Scientist: Which surface of the target does this antibody Fv cover?

Colleague: It covers neighbouring strands and an adjoining loop of the flagellar protein FliL from Dissulfurispira sp. Every structure and binding outcome we discuss comes from computation, not experiment.

Scientist: The target sequence is: MQLDPFITNIGSGKRFLKFSISIELSTPAMAEKAKAKTGMIRDAIIMLITSKTPDDVSSSEGKQQLKDELVTRLNQILGEDSIKNIYFTDFVMQ

The starting Fv is: VH: QVQLQESGPGLVKPSETLSLTCSISGVSLSSALWSWIRQSPGKGLEWIGYIVVGGNANYNPSLKSRLTISVDTSKNQFSLKITSVTAADTAVYYCASIDFDMSFALAYWGQGTPVTVSS VL: EIVLTQSPATLSVSPGGRASLSCRASQSIGTYLSWYQQKPGQAPRLVIYGDSNRATDISPRFSGSRSGTDFNLTISRMQSGDFAVYFCQQTKSDPRTFGQGTKLEIK

The predicted pose of the binder on its target:
């Protein structure tokens, strides 16, 4: 499930992060449930990302931790074990 | 297709608040940055500010104390308020999208809405 | 604040001719300059972004270039629809600023 791109502030407000997320659902049947909750999913992603600093997301380790936190948060929205994995298909800071 | 449409009163009394809304279709608010621009015969094009969902509003310092830019994601709209208006605030007001991939250029514009400040 | 100075204020060009519009930034802005076309009664339209890239559906007759802080918009083989006011904008730093415009009119 590919989400529309996200753009948000990061750091002191002069830097912007553009990123795209693909969600791997545990079953194809979850697609309609996830689509119906796209607004809640996008809000949760924005809330988590805006709590981060540039340093939090600059390293491979930081990005992996971010993915793990996103999986946890989205599974709270969709129900346990709904999300198998998350992929950043684009991740650009300017 | 992405479309932007300004709406609001065309006439505002001095000292009152100018309030405008931009309705967006074809894309979610969280997929771009969103800006207000105004144009007057005497001052040309003037950047008012922009906002990103989940981030801060950023204002032109010359207007900052009087400005509020906000979003309503449930309606896919963003808005502008300017308090304590004077004749100097008479202009055509545009909303526009800022495109991250186009070096933050103003990719899509509304058609503009004229606002007159007059008693 | 970064000041953009456009020259000339008005440029007269015959149909089929070539126009060159200048925009000078008061300090370094890298490639963060865009060009907009505005016809009477219409909103501005993006023509060039990132100093030299054409926006969607913009004719190859339009080209942008940069030398340091000096930026140019060139329009070749001028057509009737190209006569308009052109603005440059910098997006390197806040406040985002515009040039005062160059009116491109028929000679």
């Amino acid at each position: 499930m590919q989400l529309d791109p996200f753009i948000t502030n990061i750091g002191s407000g002069k830097r912007f992060l553009k990123f795209s997320i693909s969600i791997e659902l545990s079953t194809p049947a979850m697609a309609e449930k996830a689509k119906a909750k796209t607004g809640m999913i996008r809000d949760a992603i924005i809330m988590l990302i805006t709590s981060k600093t540039p340093d939090d997301v600059s390293s491979s380790e930081g990005k992996q931790q971010l993915k793990d936190e996103l999986v946890t948060r989205l599974n709270q929205i969709l129900g346990e074990d709904s999300i198998k994995n998350i992929y950043f298909t684009d991740f650009v800071m300017q | 297709q992405v479309q932007l449409q300004e709406s609001g009163p065309g006439l505002v009394k001095p000292s009152e608040t100018l309030s405008l809304t931009c309705s967006i279709s074809g894309v979610s608010l969280s997929s771009a940055l969103w800006s207000w621009i105004r144009q007057s015969p005497g001052k040309g094009l003037e950047w008012i500010g922009y906002i990103v969902v989940g981030g801060n509003a950023n204002y032109n310092p010359s207007l900052k104390s009087r400005l509020t830019i906000s979003v309503d994601t449930s309606k896919n709209q963003f808005s502008l308020k300017i308090t304590s208006v004077t004749a100097a605030d008479t202009a055509v007001y545009y909303c526009a999208s800022i495109d991250f991939d186009m070096s933050f250029a103003l990719a899509y514009w509304g058609q503009g809405t004229p606002v007159t400040v007059s008693s | 604040e970064i000041v953009l100075t456009q020259s000339p204020a008005t440029l007269s060009v015959s149909p089929g001719g070539r126009a060159s519009l200048s925009c000078r930034a008061s300090q370094s802005i890298g490639t963060y300059l865009s060009w907009y076309q505005q016809k009477p009664g219409q909103a501005p339209r993006l023509v060039i972004y990132g100093d030299s890239n054409r926006a969607t559906d913009i004719s190859p007759r339009f080209s942008g270039s940069r030398s340091g802080t000096d930026f140019n918009l060139t329009i070749s083989r001028m057509q009737s629809g190209d006569f308009a006011v052109y603005f440059c904008q910098q997006t390197k730093s806040d406040p985002r600023t515009f040039g005062q415009g160059t009116k491109l009119e028929i000679k």

How do they meet?

Colleague: H: and L: mark the heavy and light chains, target residues have no prefix, and numbering runs sequentially along each chain. H:Leu33 and H:Phe100 lie against Ile7 and Phe16, CDR-H2 reaches Asn9, and L:Tyr32 hydrogen-bonds to Gln94. Each candidate is compared with the template, the best design so far.

Scientist: If we make H:p.Asp101Arg and H:p.Phe104Tyr, do we lose affinity?

Colleague: Yes, predicted affinity falls sharply. In CDR-H3, H:Asp101 forms a salt bridge with Lys18, and H:Phe104 rests against Phe16 and Gln94. The candidate has no reliable pose, but arginine may repel Lys18, and the added hydroxyl may be hard to bury.

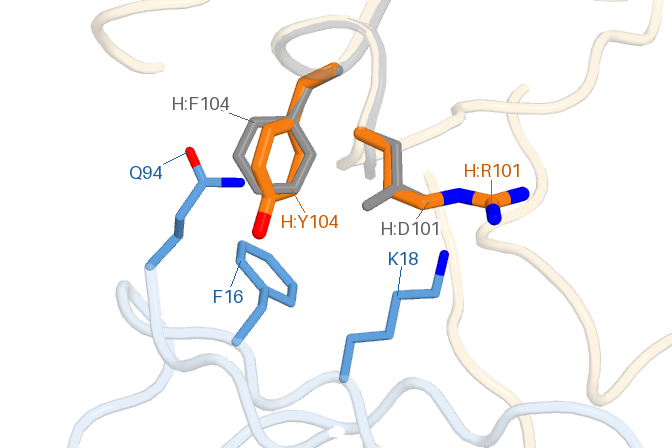
H:p.Asp101Arg and H:p.Phe104Tyr overlaid on the template's pose near Phe16, Lys18 and Gln94, with old side chains gray, new ones orange and target residues blue. Throughout, dashed lines are the polar contacts of just the one model drawn; the text goes by what most predictions agree on, which may be fewer bonds.

Scientist: Would H:p.Val52Ile with L:p.Asp94Ser make a stronger or weaker candidate?

Colleague: Weaker, the prediction suggests. H:Val52 in CDR-H2 fits against Ile7, Thr8 and Asn9, while L:Asp94 in CDR-L3 has no consistent contact. Isoleucine might crowd the strand, though the new geometry is uncertain.

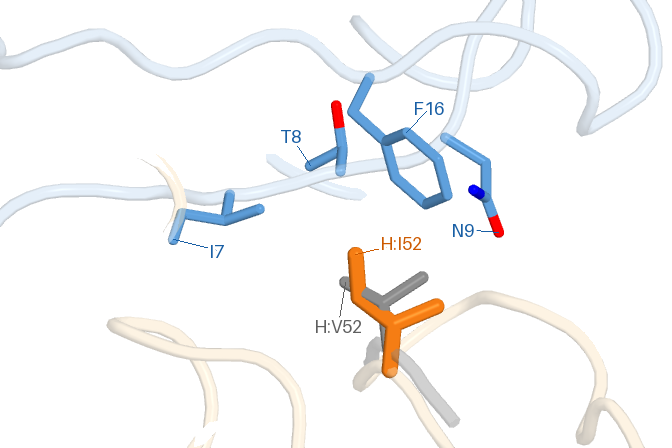
H:p.Val52Ile beside Ile7, Thr8, Asn9 and Phe16.

Scientist: How does H:p.Gly54Ser with H:p.Phe104Thr fare against the template?

Colleague: It fares far worse in the predictions, with no dependable placement. H:Gly54 in CDR-H2 only grazes the helix residues Ile46 and Thr50. Threonine probably cannot cover Phe16 as a ring does, although losing glycine could also strain the loop.

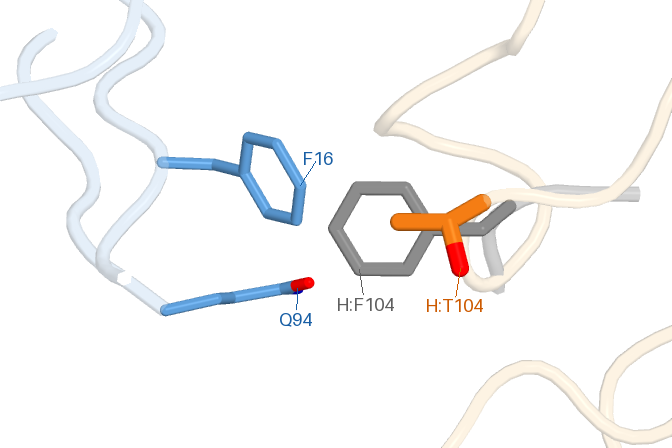
H:p.Phe104Thr beside Phe16 and Gln94.

Scientist: Which direction does binding move with H:p.Phe104Asn and L:p.Arg96Gly?

Colleague: Steeply downward, as modelled. L:Arg96 in CDR-L3 has no stable target contact, so exchanging the ring beside Phe16 for a small amide is the more obvious suspect. Without a trustworthy structure, that remains an inference.

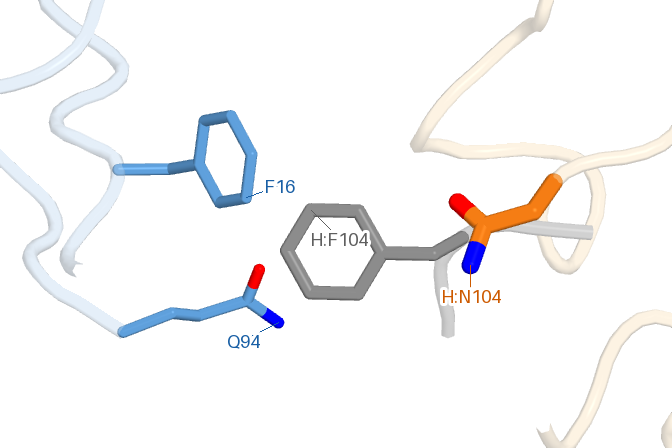
H:p.Phe104Asn beside Phe16 and Gln94.

Scientist: Would H:p.Asn56Ser with L:p.Asp94Gln help or hurt the interaction?

Colleague: Hurt, by prediction, and the pose is unresolved. H:Asn56 in CDR-H2 hydrogen-bonds to Asn9 through its own backbone, which serine could also do, so the contacts don't explain the loss.

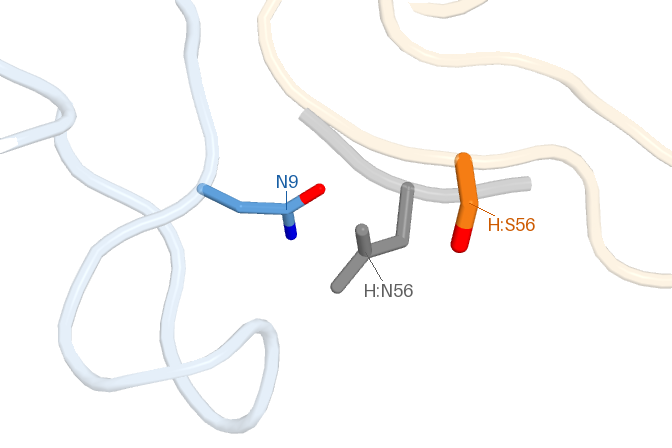
H:p.Asn56Ser beside Asn9.

Scientist: If we make H:p.Val53Ile and H:p.Asn56Tyr, do we lose affinity?

Colleague: No, we gain predicted affinity, and both mutations enter the template. H:Tyr56 keeps the backbone bond and adds packing against Asn9 and Gly13. Nearby, H:Val53 brushes Ile7, Thr8 and Ile46, whereas isoleucine brushes only Ile7. H:Ser30 and H:Ser31 lose their hydrogen bonds to the backbones of Ile7 and Pro5. The ring's broader coverage plausibly outweighs that, though neither mutation is isolated.

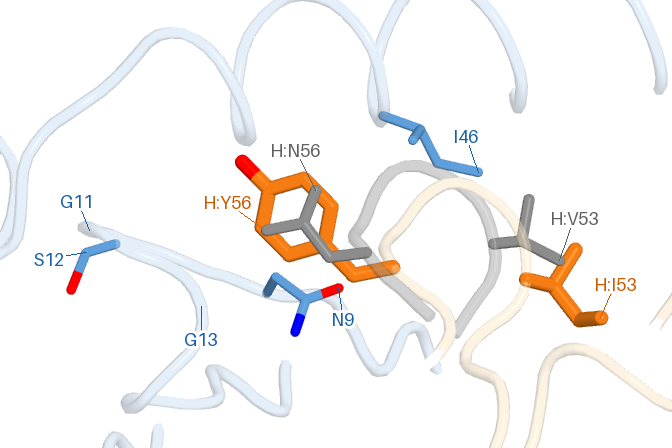
H:p.Asn56Tyr and H:p.Val53Ile with Asn9, Gly11, Ser12, Gly13 and Ile46.

Scientist: Would L:p.Thr91Ser with L:p.Asp94Gln be stronger or weaker?

Colleague: Much weaker, as computed. In CDR-L3, neither threonine nor serine at L:91 holds a target contact. Glutamine loses the aspartate's faint touch on Lys14, while H:Val52 gains packing against Ile7. These small shifts hardly explain so large a drop.

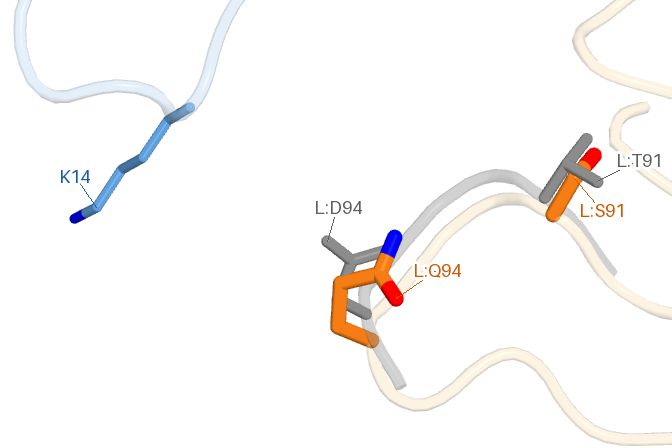
L:p.Thr91Ser and L:p.Asp94Gln with Lys14.

Scientist: Briefly, how does H:p.Phe104Ser with L:p.Asp94Glu fare?

Colleague: Far worse in predicted binding, with no credible pose. Glutamate preserves the charge near Lys14, but serine presumably leaves a gap against Phe16 and Gln94.

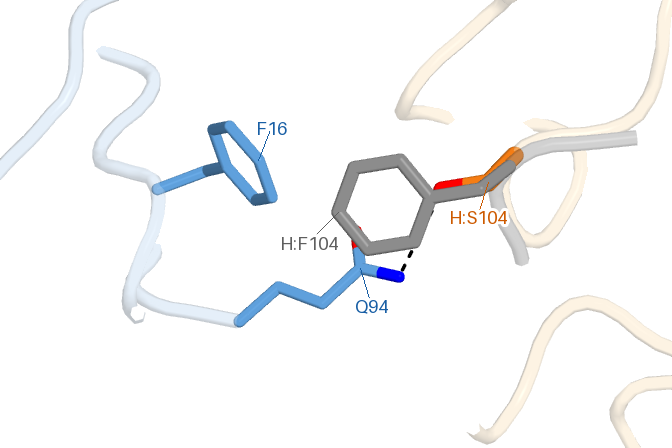
H:p.Phe104Ser beside Phe16 and Gln94.

Scientist: Which way does binding move with H:p.Tyr50Val and L:p.Arg96Tyr?

Colleague: Upward, as predicted, and both join the template. In CDR-H2, H:Tyr50 presses against Phe16, which valine only skims. L:96 touches Phe16 lightly before and after. Elsewhere, H:Tyr56 gains hydrogen bonds to the Gly11 and Gly13 backbones and packing against Ser12, while H:Phe100 loses its backbone bond to Gln94. Together the mutations may let CDR-H2 settle closer to the target loop.

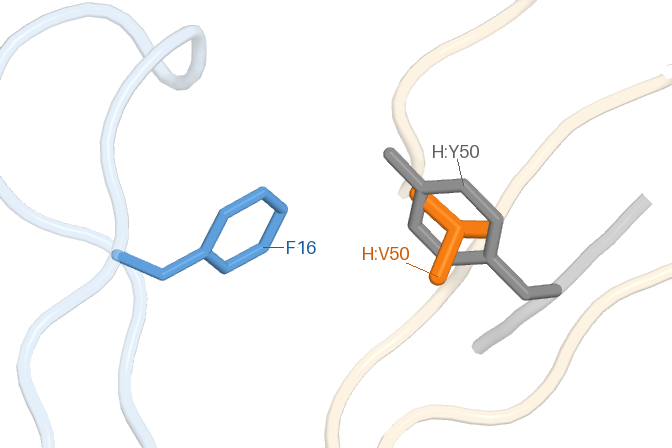
H:p.Tyr50Val beside Phe16.

Scientist: Would H:p.Leu33Met with H:p.Val50Ile help or hurt?

Colleague: Hurt badly, the prediction says. Methionine in CDR-H1 retains leucine's contacts with Ile7 and Phe16, and isoleucine meets Phe16 more fully than valine, but H:Tyr56 loses its bond to Gly11. Extra packing here may displace the fit at the loop.

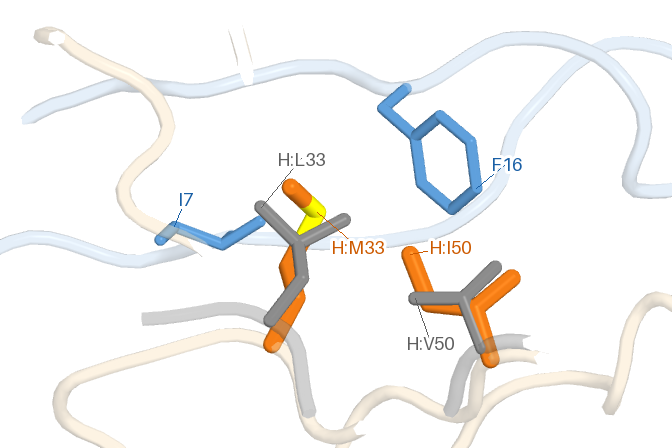
H:p.Leu33Met and H:p.Val50Ile beside Ile7 and Phe16.

Scientist: If we make L:p.Thr91Ser and L:p.Asp94Gln on this template, do we lose affinity?

Colleague: No, predicted affinity is roughly kept, and the template stays. L:Asp94 now has a salt bridge with Lys14, which glutamine replaces with packing. Serine drops a slight contact with the target's Gln94, and H:Tyr56 loses packing against Gly13. The same pair costs far more on the previous template, so its effect seems to depend on context.

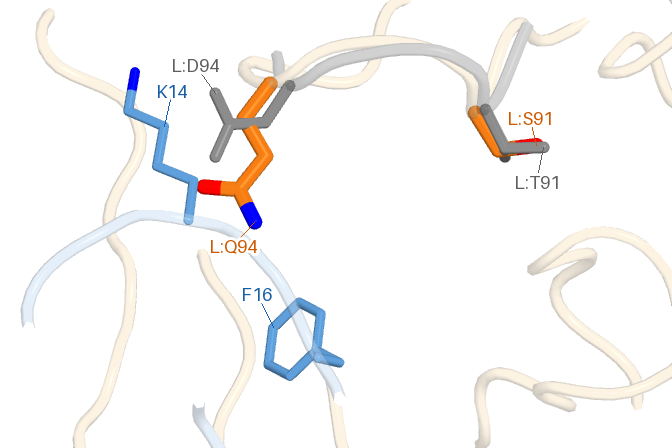
L:p.Thr91Ser and L:p.Asp94Gln with Lys14 and Phe16.

Scientist: Is a candidate with H:p.Ser30Phe and H:p.Tyr56Trp stronger or weaker?

Colleague: Neither; its modelled binding seems equivalent, so the template stands. H:30 in CDR-H1 remains marginal to Pro5, Ile7 and Arg42. Tryptophan keeps the backbone bond to Asn9 and covers Asn9, Gly13 and Thr50, but lacks tyrosine's Ser12 contact and bonds to the glycines. H:Phe100 regains its bond to Gln94, perhaps compensating.

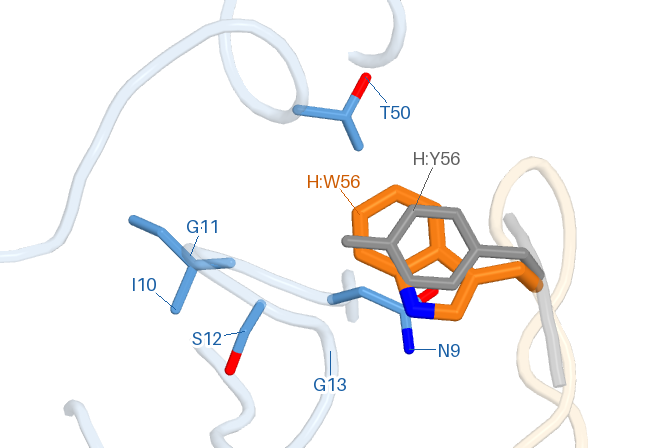
H:p.Tyr56Trp beside Asn9 through Gly13 and Thr50.

Scientist: How does H:p.Leu33Phe with H:p.Asp101Glu compare?

Colleague: It is predicted to fare far worse and cannot be placed reliably. Both mutations keep the chemical class but add size. Phenylalanine may crowd Ile7 and Phe16, and glutamate may misalign the salt bridge with Lys18.

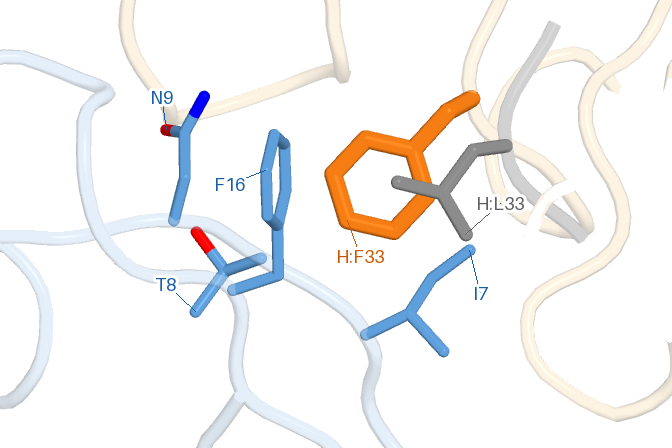
H:p.Leu33Phe beside Ile7, Thr8, Asn9 and Phe16.

Scientist: Where does binding go with H:p.Val52Glu and L:p.Tyr96Phe?

Colleague: Far downward, as computed, leaving no convincing pose. H:Val52 now sits against Thr8 and Phe16, where burying a charge is probably costly. L:Tyr96 only grazes Phe16, though losing its hydroxyl could contribute.

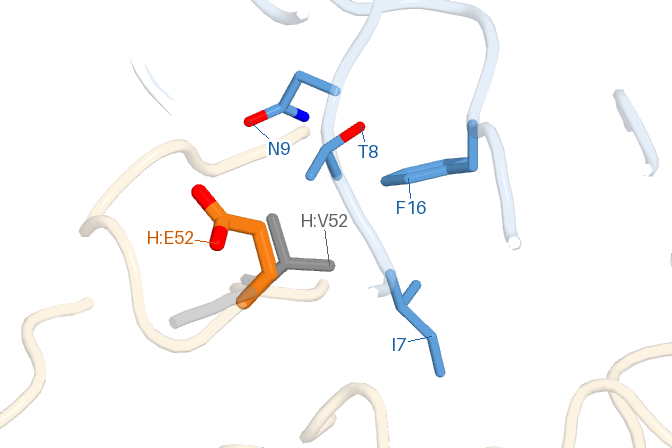
H:p.Val52Glu overlaid on the template's pose near Ile7, Thr8, Asn9 and Phe16.

Scientist: Would H:p.Asn58His with H:p.Phe104Asn help or hurt?

Colleague: Hurt greatly, by prediction. In CDR-H2, histidine trades a bond to the Gly13 backbone for a bond to Asn9 and packing against Lys14. H:Asn104 hydrogen-bonds to Gln94 but gives up the ring's packing there and on Phe16. H:Asp101 also loses packing against Lys18, H:Tyr56 against Gly13, and L:Tyr32 its bond to Gln94. The new polar contacts apparently cannot repay those losses.

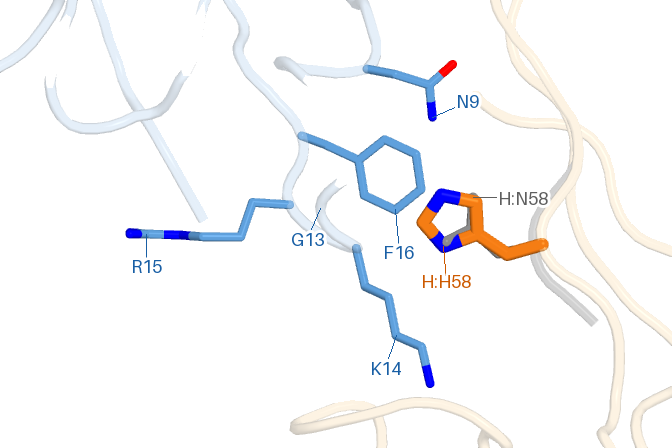
H:p.Asn58His beside Asn9 and Gly13 through Phe16.

Scientist: If we make H:p.Ala32Tyr and H:p.Tyr56Asn, do we lose affinity?

Colleague: Yes, expected affinity falls. H:32 in CDR-H1 just brushes Ile7 either way. H:Asn56 retains only the backbone bond to Asn9, losing tyrosine's packing and loop hydrogen bonds, which supports a role for the ring.

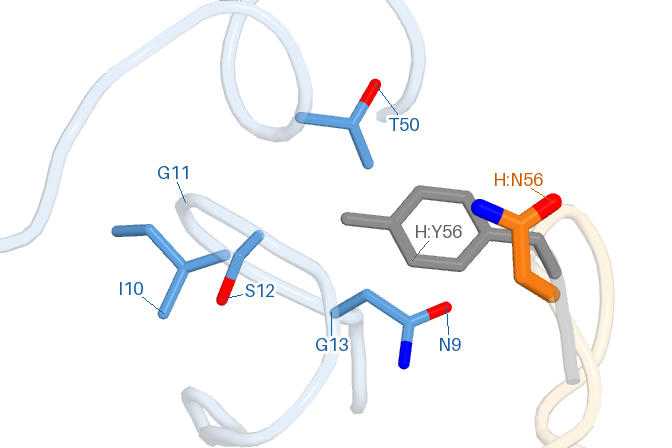
H:p.Tyr56Asn beside Asn9 through Gly13 and Thr50.

Scientist: Would H:p.Leu33Lys with H:p.Phe104Leu be stronger or weaker?

Colleague: Much weaker in the prediction, with no settled pose. Lysine would bring a charge against hydrophobic Ile7 and Phe16, and leucine may not match the flat ring's fit against Phe16 and Gln94.

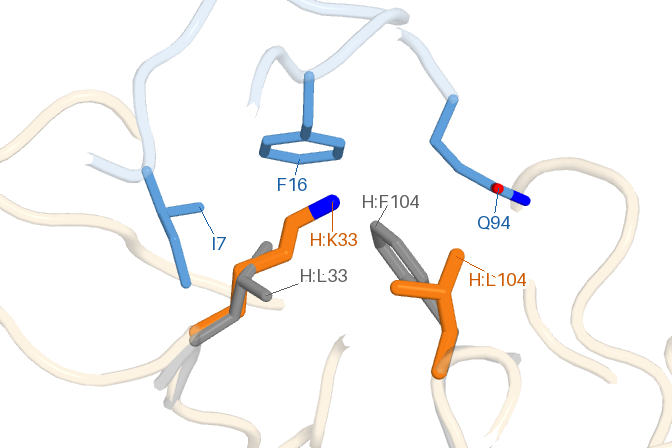
H:p.Leu33Lys and H:p.Phe104Leu overlaid on the template's pose near Ile7, Phe16 and Gln94.

Scientist: Which design is best overall?

Colleague: The one carrying H:p.Tyr50Val, H:p.Val53Ile, H:p.Asn56Tyr and L:p.Arg96Tyr. Its predicted binding is far better than the starting design's, with moderate confidence in the interface.

Its sequence is: VH: QVQLQESGPGLVKPSETLSLTCSISGVSLSSALWSWIRQSPGKGLEWIGVIVIGGYANYNPSLKSRLTISVDTSKNQFSLKITSVTAADTAVYYCASIDFDMSFALAYWGQGTPVTVSS VL: EIVLTQSPATLSVSPGGRASLSCRASQSIGTYLSWYQQKPGQAPRLVIYGDSNRATDISPRFSGSRSGTDFNLTISRMQSGDFAVYFCQQTKSDPYTFGQGTKLEIK

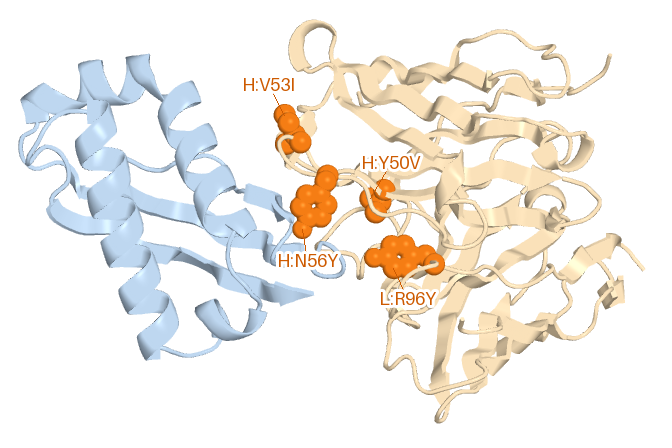
The final complex, with the target pale blue, the binder pale orange and side chains that differ from the start as orange spheres.

Scientist: What does this target want from a binder?

Colleague: The predictions favor closely fitted hydrophobic side chains around Ile7 and Phe16: aliphatic H:Leu33 and H:Val52, and aromatic H:Phe104. H:Phe100, never varied, reaches across the strands. They also favor an aromatic at H:56 along Asn9 through Gly13, and a small H:Val50 paired with L:Tyr96. Around this core, H:Asp101 and the seemingly more replaceable L:Asp94 pair with Lys18 and Lys14, while H:Asn58 and L:Tyr32 hydrogen-bond to Gly13 and Gln94.

Because the mutations come in pairs, individual roles are inferred. Still, the predictions argue against replacing H:Phe104, adding bulk or charge at H:33 or H:52, lengthening or reversing the acid at H:101, and removing the ring at H:56.